The target is the outer-membrane lipoprotein carrier protein.

Target sequence: MFVLKARHLMAAGLVSLAAWSAGAQAGAIEQLNAFVSNVTTARGEFVQRQVKGGANGSPLRVAGTSSGDFTFSRPGRFVWRYLKPYEQQLSADGQMLYIYDKDLSQVTERKLDASLGSSPAAILFGSNDLAKNFVLKEGGTKDGIDWVELTPKAKDTQFERVAIGFRAGELEGMELRDAFGNTTLLTFSHIQKNPQLPASAFRFVPPKGADVIKQ

Starting nanobody: EVQLVESGGGLVQPGGSLRLSCAASGFTFSRYVMSWVRQAPGKGLEWIGRIKTGGSTDYNPSLKSLVTISRDNSKNTLYLQMNSLRAEDTATYYCAKDVFAHPTPFFGLTMDYWGQGTTVTVSS

This is the structural model for those sequences.
Amino acid sequence: MFVLKARHLMAAGLVSLAAWSAGAQAGAIEQLNAFVSNVTTARGEFVQRQVKGGANGSPLRVAGTSSGDFTFSRPGRFVWRYLKPYEQQLSADGQMLYIYDKDLSQVTERKLDASLGSSPAAILFGSNDLAKNFVLKEGGTKDGIDWVELTPKAKDTQFERVAIGFRAGELEGMELRDAFGNTTLLTFSHIQKNPQLPASAFRFVPPKGADVIKQ
Amino acid sequence: EVQLVESGGGLVQPGGSLRLSCAASGFTFSRYVMSWVRQAPGKGLEWIGRIKTGGSTDYNPSLKSLVTISRDNSKNTLYLQMNSLRAEDTATYYCAKDVFAHPTPFFGLTMDYWGQGTTVTVSS
């Protein structure tokens, strides 16, 4: 019924192109390193699309879409919230990761280091020294987006490839290919760089009635 | 330590049925989402489906009519029932302990512990 929200999307991205022409001169590795070095805290929104196809020239198809928001304070503190079509929250306080699955009424507690590891999240939420944990390679430019490919140095990861895209120095999205051959596209929007965040921003308290499972 | 041991694989004729089992230990089985995954020879991993703590299931749409996942929390056992098997269903079948109720690829794969697998061969 209300699918007309497409009319509101257009204006958000237009002005940023003019402001960031200097960033368009740098390769994607330089844009990623600048982002990691200059952005210690952030908040923003994301859309996650699971896709099929694309192998051997076949068309890409969207198999699922979810969206939400995030806040982080690098390293190791973040809140990542899936809001549509389901509610799921991942919160890290620097030591522990809390995974709240609302439709299961369940909270899982894990040590952050064991969970973050070589995952794509470690690129945004981990330490500033990306080259310690990843091999970085320029992935080229497509449609005004400069891509850097990241391969984890750790063996036996569940990911084959991670790519991060920048448009004129601004974080645009990520492409994630897992060991199952699935590709996921993340698109970021409304990023606020280096906001002041209250100390409580990364404190997680399990909701009443949720089962708490410690790992 | 988390352990997952699959069993019930073997040779089966096309059109046949097979039930795989996965014995779980080292964690509170009833509190975790569990998945089945397979890998055909020379192919990548293919997610089959999962069963959530309340017993509801999600399946790979391409396999939904062929498989049923169930669990018996009193025996710490996960099951995969497969029917109308075809040669293309020849694969090693793995059970896995899932971390998340929904796909969270930004934080890695949803399955953090895997069994050694059991092999199913479908041939005449």
């Amino acid at each position: 019924m209300f699918v007309l929200k497409a009319r509101h999307l257009m204006a958000a991205g237009l002005v940023s192109l003019a402001a960031w022409s200097a960033g368009a001169q740098a390769g994607a590795i330089e844009q990623l390193n600048a982002f990691v070095s200059n952005v210690t805290t952030a908040r923003g929104e994301f859309v996650q699309r699971q896709v099929k196809g694309g192998a051997n020239g076949s068309p890409l198809r969207v198999a699922g879409t979810s969206s939400g928001d995030f806040t982080f304070s690098r390293p190791g503190r973040f809140v990542w919230r899936y809001l549509k079509p389901y509610e799921q929250q991942l919160s890290a306080d620097g030591q522990m990761l809390y995974i709240y699955d609302k439709d299961l009424s369940q909270v899982t507690e894990r040590k952050l280091d064991a969970s973050l590891g070589s995952s794509p999240a470690a690129i945004l939420f981990g330490s500033n020294d990306l080259a310690k944990n990843f091999v970085l390679k320029e992935g080229g430019t497509k449609d005004g987006i400069d891509w850097v490919e990241l391969t984890p140095k750790a063996k036996d990861t569940q990911f084959e490839r991670v790519a991060i895209g920048f448009r004129a120095g601004e974080l645009e999205g990520m492409e994630l290919r897992d060991a199952f051959g699935n590709t996921t596209l993340l698109t970021f929007s409304h990023i606020q760089k280096n906001p002041q965040l209250p100390a409580s921003a990364f404190r997680f308290v399990p909701p009443k009635g949720a089962d708490v499972i410690k790992q | 330590e988390v352990q997952l041991v699959e069993s019930g694989g073997g040779l089966v004729q096309p059109g046949g049925s097979l039930r795989l089992s996965c014995a779980a230990s080292g964690f509170t089985f009833s509190r975790y989402v569990m998945s089945w995954v397979r890998q055909a020879p020379g192919k990548g991993l293919e997610w089959i489906g999962r069963i959530k703590t309340g017993g509801s299931t999600d399946y790979n749409p391409s396999l939904k009519s062929l498989v049923t996942i169930s669990r018996d929390n009193s025996k710490n056992t996960l099951y995969l029932q497969m029917n109308s098997l075809r040669a293309e269903d020849t694969a090693t079948y793995y059970c896995a302990k899932d971390v998340f109720a929904h796909p969270t690829p930004f934080f890695g794969l949803t399955m953090d512990y895997w069994g050694q697998g059991t092999t199913v061969t479908v041939s005449s």

All structures and binding outcomes here are computed predictions, and none has been measured.

The first step mutates the binder's Val99 to Ala and Leu109 to Trp, both in CDR3 (numbered sequentially along the chain). Val99 rests against target Arg110, while Leu109 has no steady partner. Following these mutations, the complex is predicted to be about equally stable, so the starting design remains the incumbent. Both new residues only graze the target, which may explain the tie.

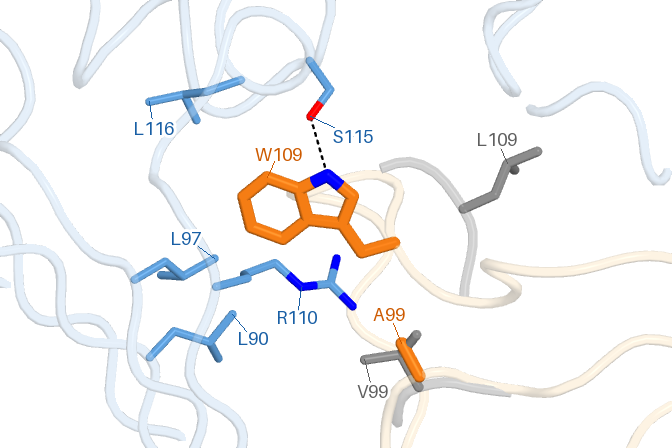
Val99 to Ala and Leu109 to Trp near target Leu90 and Arg110, with old side chains gray, new ones orange and target residues blue. Here and below, any dashes link polar atoms that lie close in one sampled model; the text follows the consensus of the predictions, so the two can differ.

Next comes Val99 to Ala alone, trimming the side chain beside target Arg110. Relative to the incumbent, it is predicted to bind about the same and is not kept. Alanine scarcely reaches Arg110, and binder His102 loses its hydrogen bond to target Asp103, so neither contact seems essential.

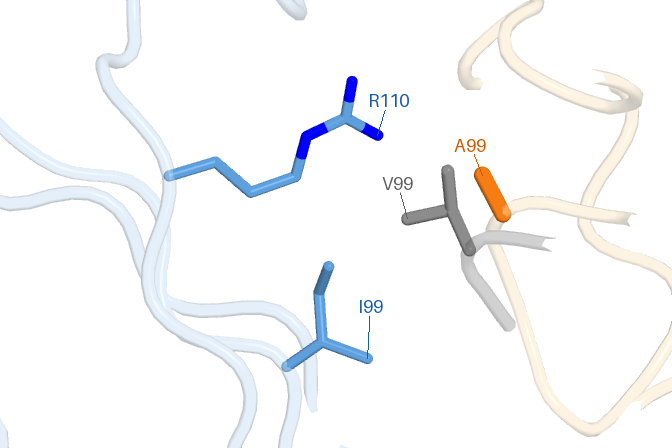
Val99 to Ala beside target Ile99 and Arg110.

The third step combines Phe100 to Leu, Ala101 to Ser and Leu109 to Trp. Phe100 lies against target Leu90 and Ile99, Ala101 meets target Asp101 and Leu104, and Leu109 is unengaged. Modelled binding rises, making this the incumbent.

In a shifted pose, Leu100 contacts target Gln88, Ile99 and Asp101. Ser101 keeps a backbone hydrogen bond to target Asp101 and adds another, as suits a hydroxyl beside a carboxylate. Trp109 reaches target Gln158 and Phe180. The three may cooperate, but their contributions cannot be separated.

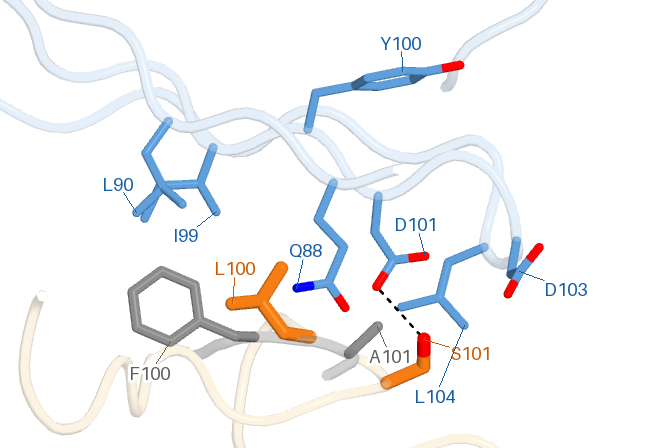
Phe100 to Leu and Ala101 to Ser among target Gln88, Ile99, Asp101 and Leu104.

Three CDR3 mutations follow: Pro103 to Gly, Thr110 to Gly and Asp112 to Glu. The old residues respectively brush target Tyr86, contact target Ile99 and form a backbone hydrogen bond to target Gln215. The binder bearing them is predicted to engage less tightly than the incumbent and is dropped. Glu112 adds hydrogen bonds to target Gln106 and Thr108, but Gly110 loses Ile99, and two glycines may make the loop costlier to order.

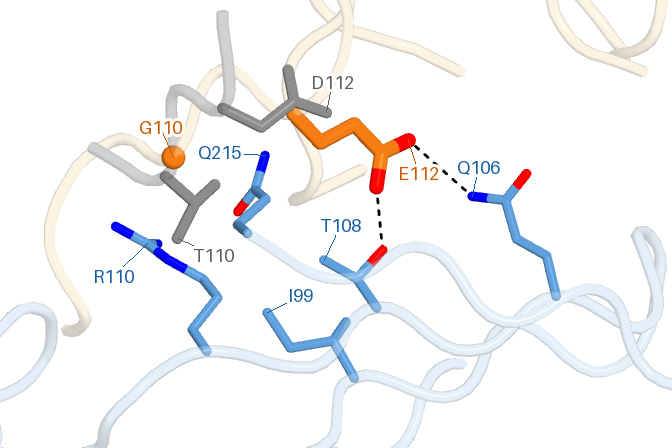
Asp112 to Glu and Thr110 to Gly near target Ile99, Gln106, Thr108 and Gln215.

The fifth step changes CDR1's Tyr32 to Val, along with Leu100 to Gln and Trp109 to Gln. On the target, Tyr32 touches Leu104 and hydrogen-bonds to Gln106, Leu100 sits by Ile99, and Trp109 covers Gln158 and Phe180. Predicted binding is down, and the incumbent stays. Val32 loses contact, Gln100 only skims target Gln88, and Gln109 holds target Gln158 but not Phe180. Lost nonpolar packing is a plausible shared cause.

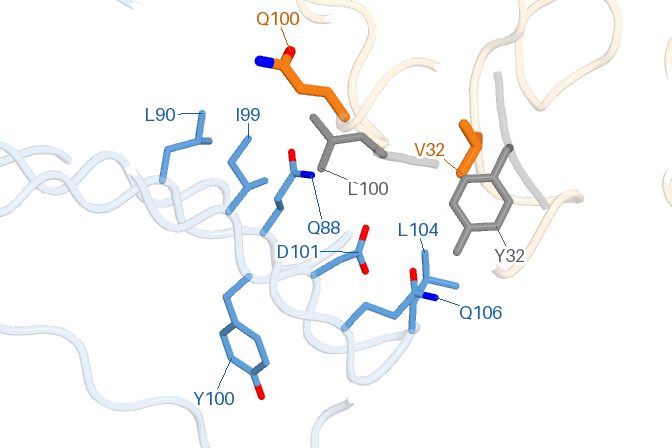
Leu100 to Gln and Tyr32 to Val near target Gln88, Ile99, Leu104 and Gln106.

Tyr32 to Asn then changes only the residue facing target Leu104 and Gln106. Following this mutation, the modelled complex is about as stable, and Tyr32 stays. Asparagine gives up the hydrogen bond and most of the packing, suggesting that these contacts are dispensable.

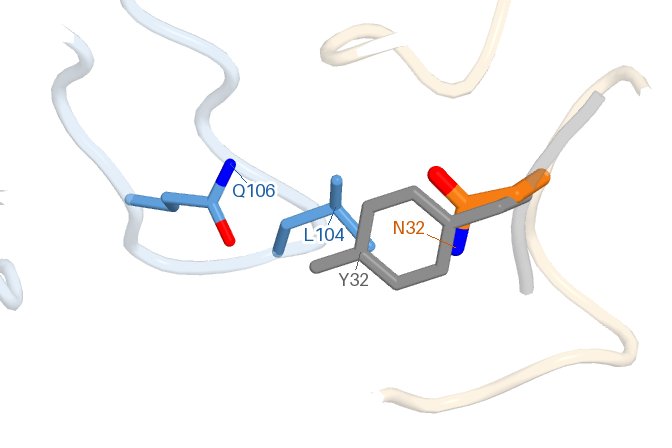
Tyr32 to Asn beside target Leu104 and Gln106.

Leu100 to Lys and Thr110 to Tyr replace two residues that lean on target Ile99. Relative to the incumbent, the pair is expected to bind worse and is discarded. The pose shifts, with Lys100 retaining only Ile99 and Tyr110 moving onto target Arg110. Either charge or added bulk may suit this nonpolar spot poorly.

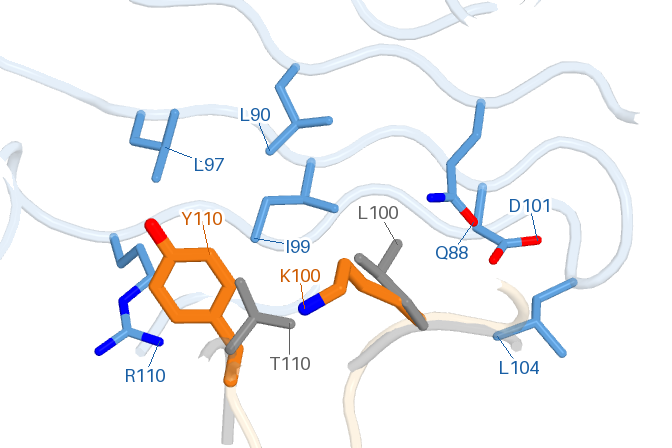
Leu100 to Lys and Thr110 to Tyr around target Ile99 and Arg110.

The eighth step pairs Arg50 to Trp in CDR2 with Phe107 to Met in CDR3. Arg50 contacts target Phe180, while Phe107 nestles among target Phe78, Trp80, Leu90, Ala121 and Phe125. Computed binding holds roughly steady, and neither is kept. Trp50 makes no lasting contact. Met107 retains Phe78, Leu90 and Ala121, so a flexible hydrophobic side chain may suffice there.

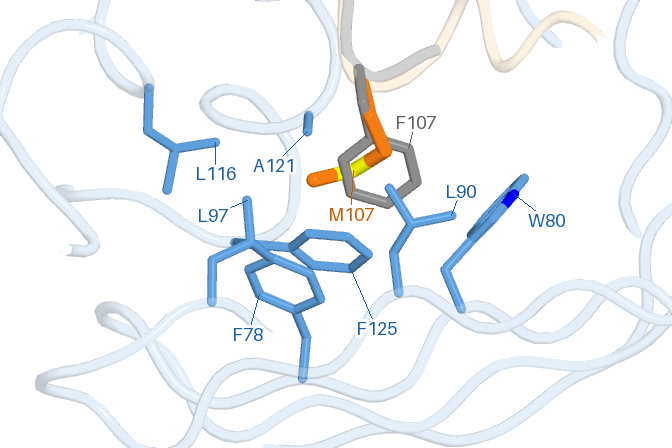
Phe107 to Met among target Phe78, Trp80, Leu90 and Phe125.

Val99 to Ala returns, now with Phe106 to Leu. Val99 currently touches target Ile99 and Thr108, and Phe106 occupies a hydrophobic target pocket that includes Trp80, Pro120, Phe125 and Met174. This binder is predicted to engage the target more tightly and becomes the incumbent.

Ala99 preserves valine's contacts. Leu106 keeps a backbone hydrogen bond with target Ala121 and trades target Leu124 and Leu186 for Leu176. Elsewhere, binder Lys97 and Asp112 gain hydrogen bonds to target Gln106. The smaller side chains may let the loop settle better. Ala99 alone made little difference earlier, but in another pose, so the credit stays with the pair.

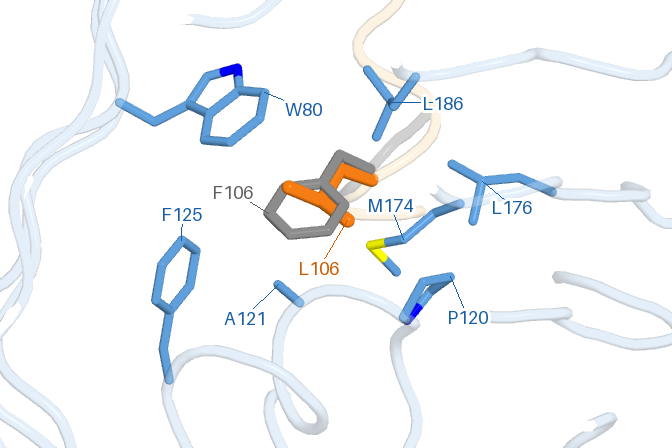
Phe106 to Leu among target Trp80, Phe125, Met174 and Leu176.

Phe107 to Trp enlarges the ring beside target Phe78, Trp80 and Phe125. Predicted binding is essentially flat against the incumbent, which stands. Tryptophan touches the same residues, suggesting that the pocket has spare room but offers little reward for filling it.

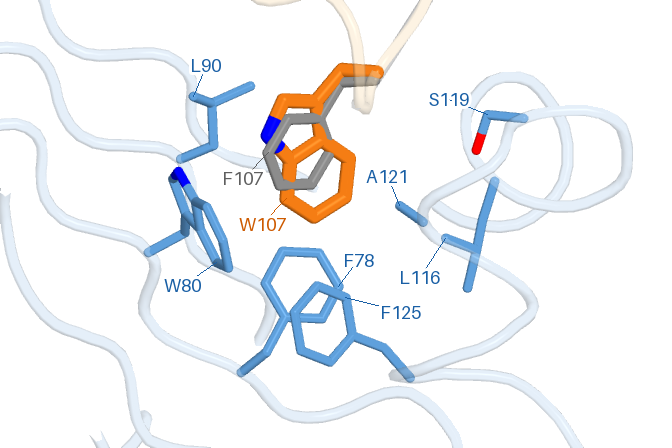
Phe107 to Trp among target Phe78, Trp80, Leu90 and Phe125.

His102 to Met alters a CDR3 residue that lies against target Tyr86 and bonds through its backbone to target Gln88. Following the mutation, the complex is predicted to be far less stable, so His102 stays. Methionine keeps both contacts and adds target Pro85, so local contacts do not explain the drop. Binder Arg50 and Asp58 do lose target Phe180, hinting at a wider disturbance.

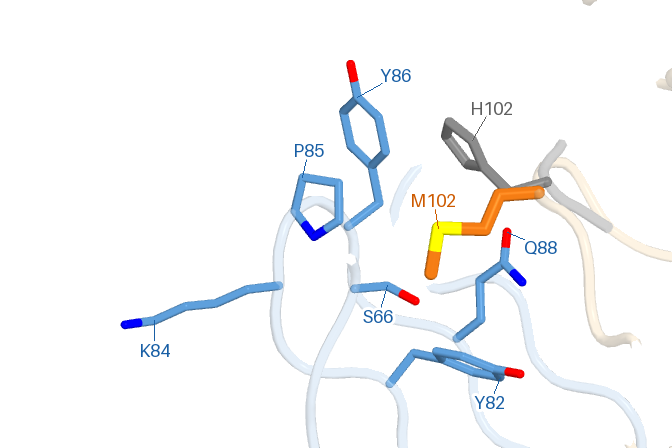
His102 to Met near target Pro85, Tyr86 and Gln88.

The twelfth step makes Arg31 to His in CDR1 and Pro103 to Phe. Arg31 hydrogen-bonds to the backbone of target Asp103 and touches target Leu104, while Pro103 skims the surface. Relative to the incumbent, this design is predicted to bind worse and is set aside. His31 loses the hydrogen bond and Phe103 finds no firm packing. The missing bond or the loss of proline's rigidity could be responsible.

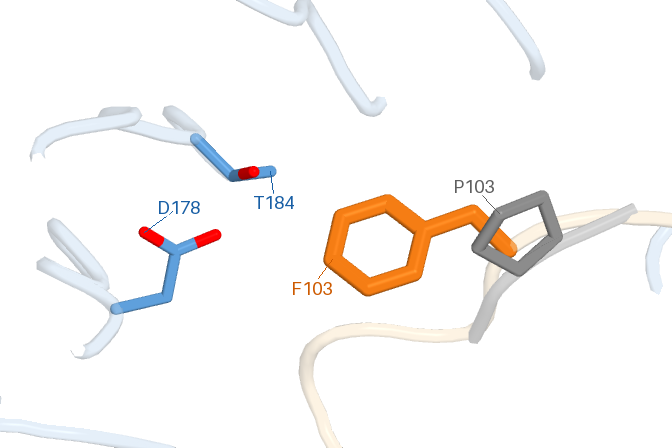
Pro103 to Phe near target Asp178 and Thr184.

Next are Leu100 to Met and Gly108 to His. Leu100 contacts target Gln88, Ile99 and Asp101, and Gly108 just reaches target Gln158. Modelled binding drops, leaving the incumbent in place. Both new side chains touch more of the target, but binder Trp109 loses its backbone bond to Gln158 and binder Thr110 leaves Ile99. The added bulk may displace these neighbours.

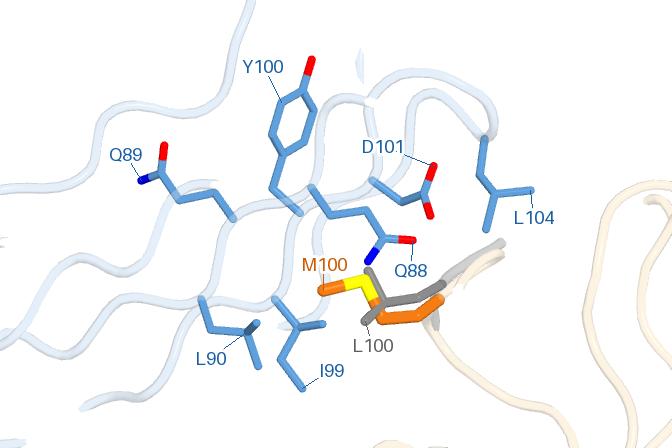
Leu100 to Met among target Gln88, Leu90, Ile99 and Tyr100.

Ala99 to Leu enlarges a residue that touches target Ile99 and Thr108 and makes a backbone hydrogen bond to target Gln106. The binder bearing it is expected to engage about as tightly as the incumbent and is not adopted. Leu99 keeps only Thr108 as the pose shifts. A new salt bridge from binder Arg31 to target Asp211 may offset the losses.

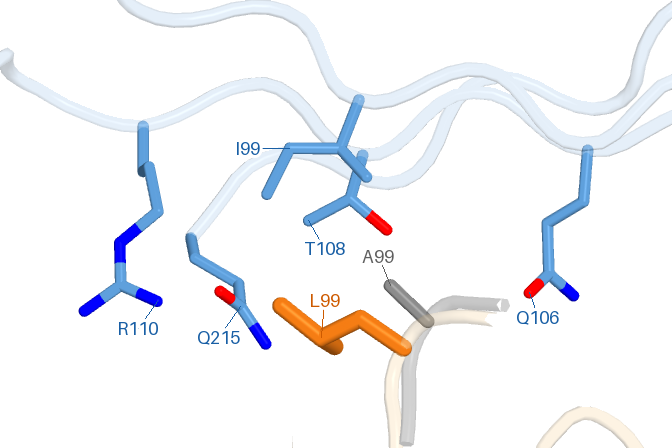
Ala99 to Leu near target Ile99, Gln106 and Thr108.

Val33 to Ile adds a methyl group to a CDR1 residue with no steady target contact. Predicted binding is up by a large margin, and this becomes the incumbent. Ile33 has no steady contact either, so the contacts offer no explanation. It may support the binding loops from within the nanobody.

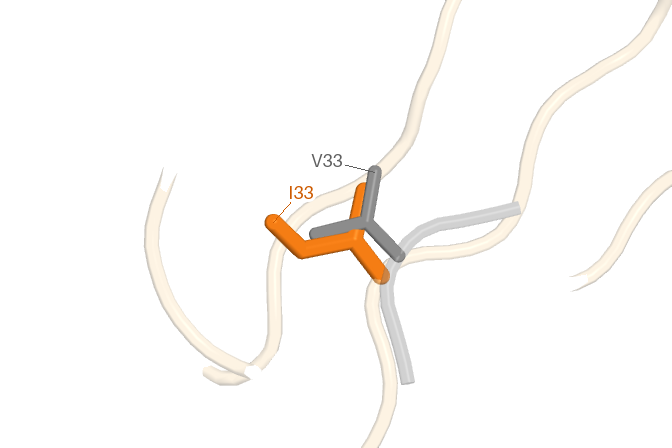
Val33 to Ile, with no target residue close enough to draw.

The sixteenth step combines Tyr32 to Thr, Tyr59 to Asp in CDR2, and Ala99 to Leu. On the target, Tyr32 meets Leu104 and Gln106, Tyr59 brushes Phe180, and Ala99 touches Ile99. Following these mutations, the computed complex is far less stable, and none is kept. Thr32 and Asp59 lack steady contacts, Leu99 moves to target Thr108, and binder Arg50 and Asp58 lose Phe180. Single mutations at 32 and 99 were tolerated earlier, so Asp59 or the combination may be at fault.

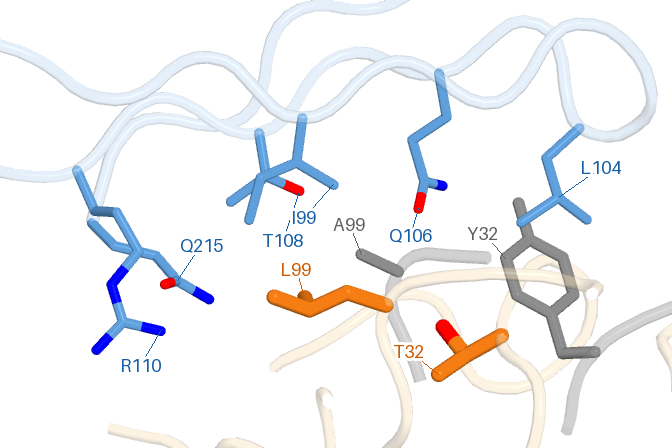
Ala99 to Leu and Tyr32 to Thr near target Ile99, Leu104, Gln106 and Thr108.

Trp109 to Phe shrinks a residue that rests on target Gln158 and makes backbone bonds to it and to target Arg110. Relative to the incumbent, predicted binding is about the same, so Trp109 stays. Phe109 keeps Gln158 and reaches target Phe180, perhaps compensating for the lost Arg110 bond.

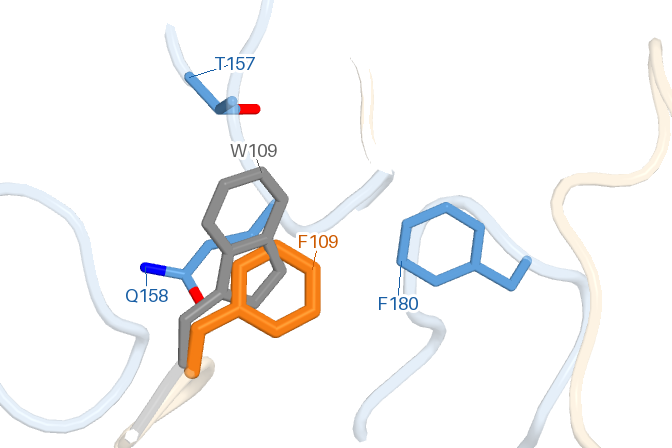
Trp109 to Phe beside target Gln158 and Phe180.

The best design carries Val33 to Ile, Val99 to Ala, Phe100 to Leu, Ala101 to Ser, Phe106 to Leu and Leu109 to Trp. It is predicted to bind far better than the start, with a confidently modelled interface.

Final sequence: EVQLVESGGGLVQPGGSLRLSCAASGFTFSRYIMSWVRQAPGKGLEWIGRIKTGGSTDYNPSLKSLVTISRDNSKNTLYLQMNSLRAEDTATYYCAKDALSHPTPLFGWTMDYWGQGTTVTVSS

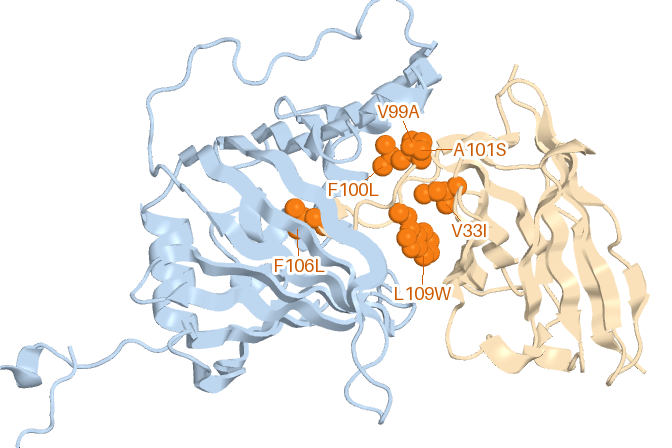
The final complex, with the target pale blue, the binder pale orange and the mutated side chains as orange spheres.

The predictions favor a CDR3 that places hydrophobic residues 106 and 107 in the target pocket around Trp80 and Phe125, with leucine at 106 and some freedom of size at 107. Nearby, they favor Leu100 against target Ile99, a small hydrogen-bond donor at 101 facing target Asp101, His102 beside target Tyr86, and an aromatic at 109 by target Gln158. Binder Trp47, Arg50, Asp58 and Pro61 gather around target Phe180, and isoleucine is strongly preferred to valine at binder position 33 despite making no steady contact.

The clearest thing to avoid in the binder is methionine at 102. With less certainty, since they came in combinations, the predictions also disfavor polar or charged residues at 100, aspartate at 59, and replacing Pro103, Gly108 or Thr110.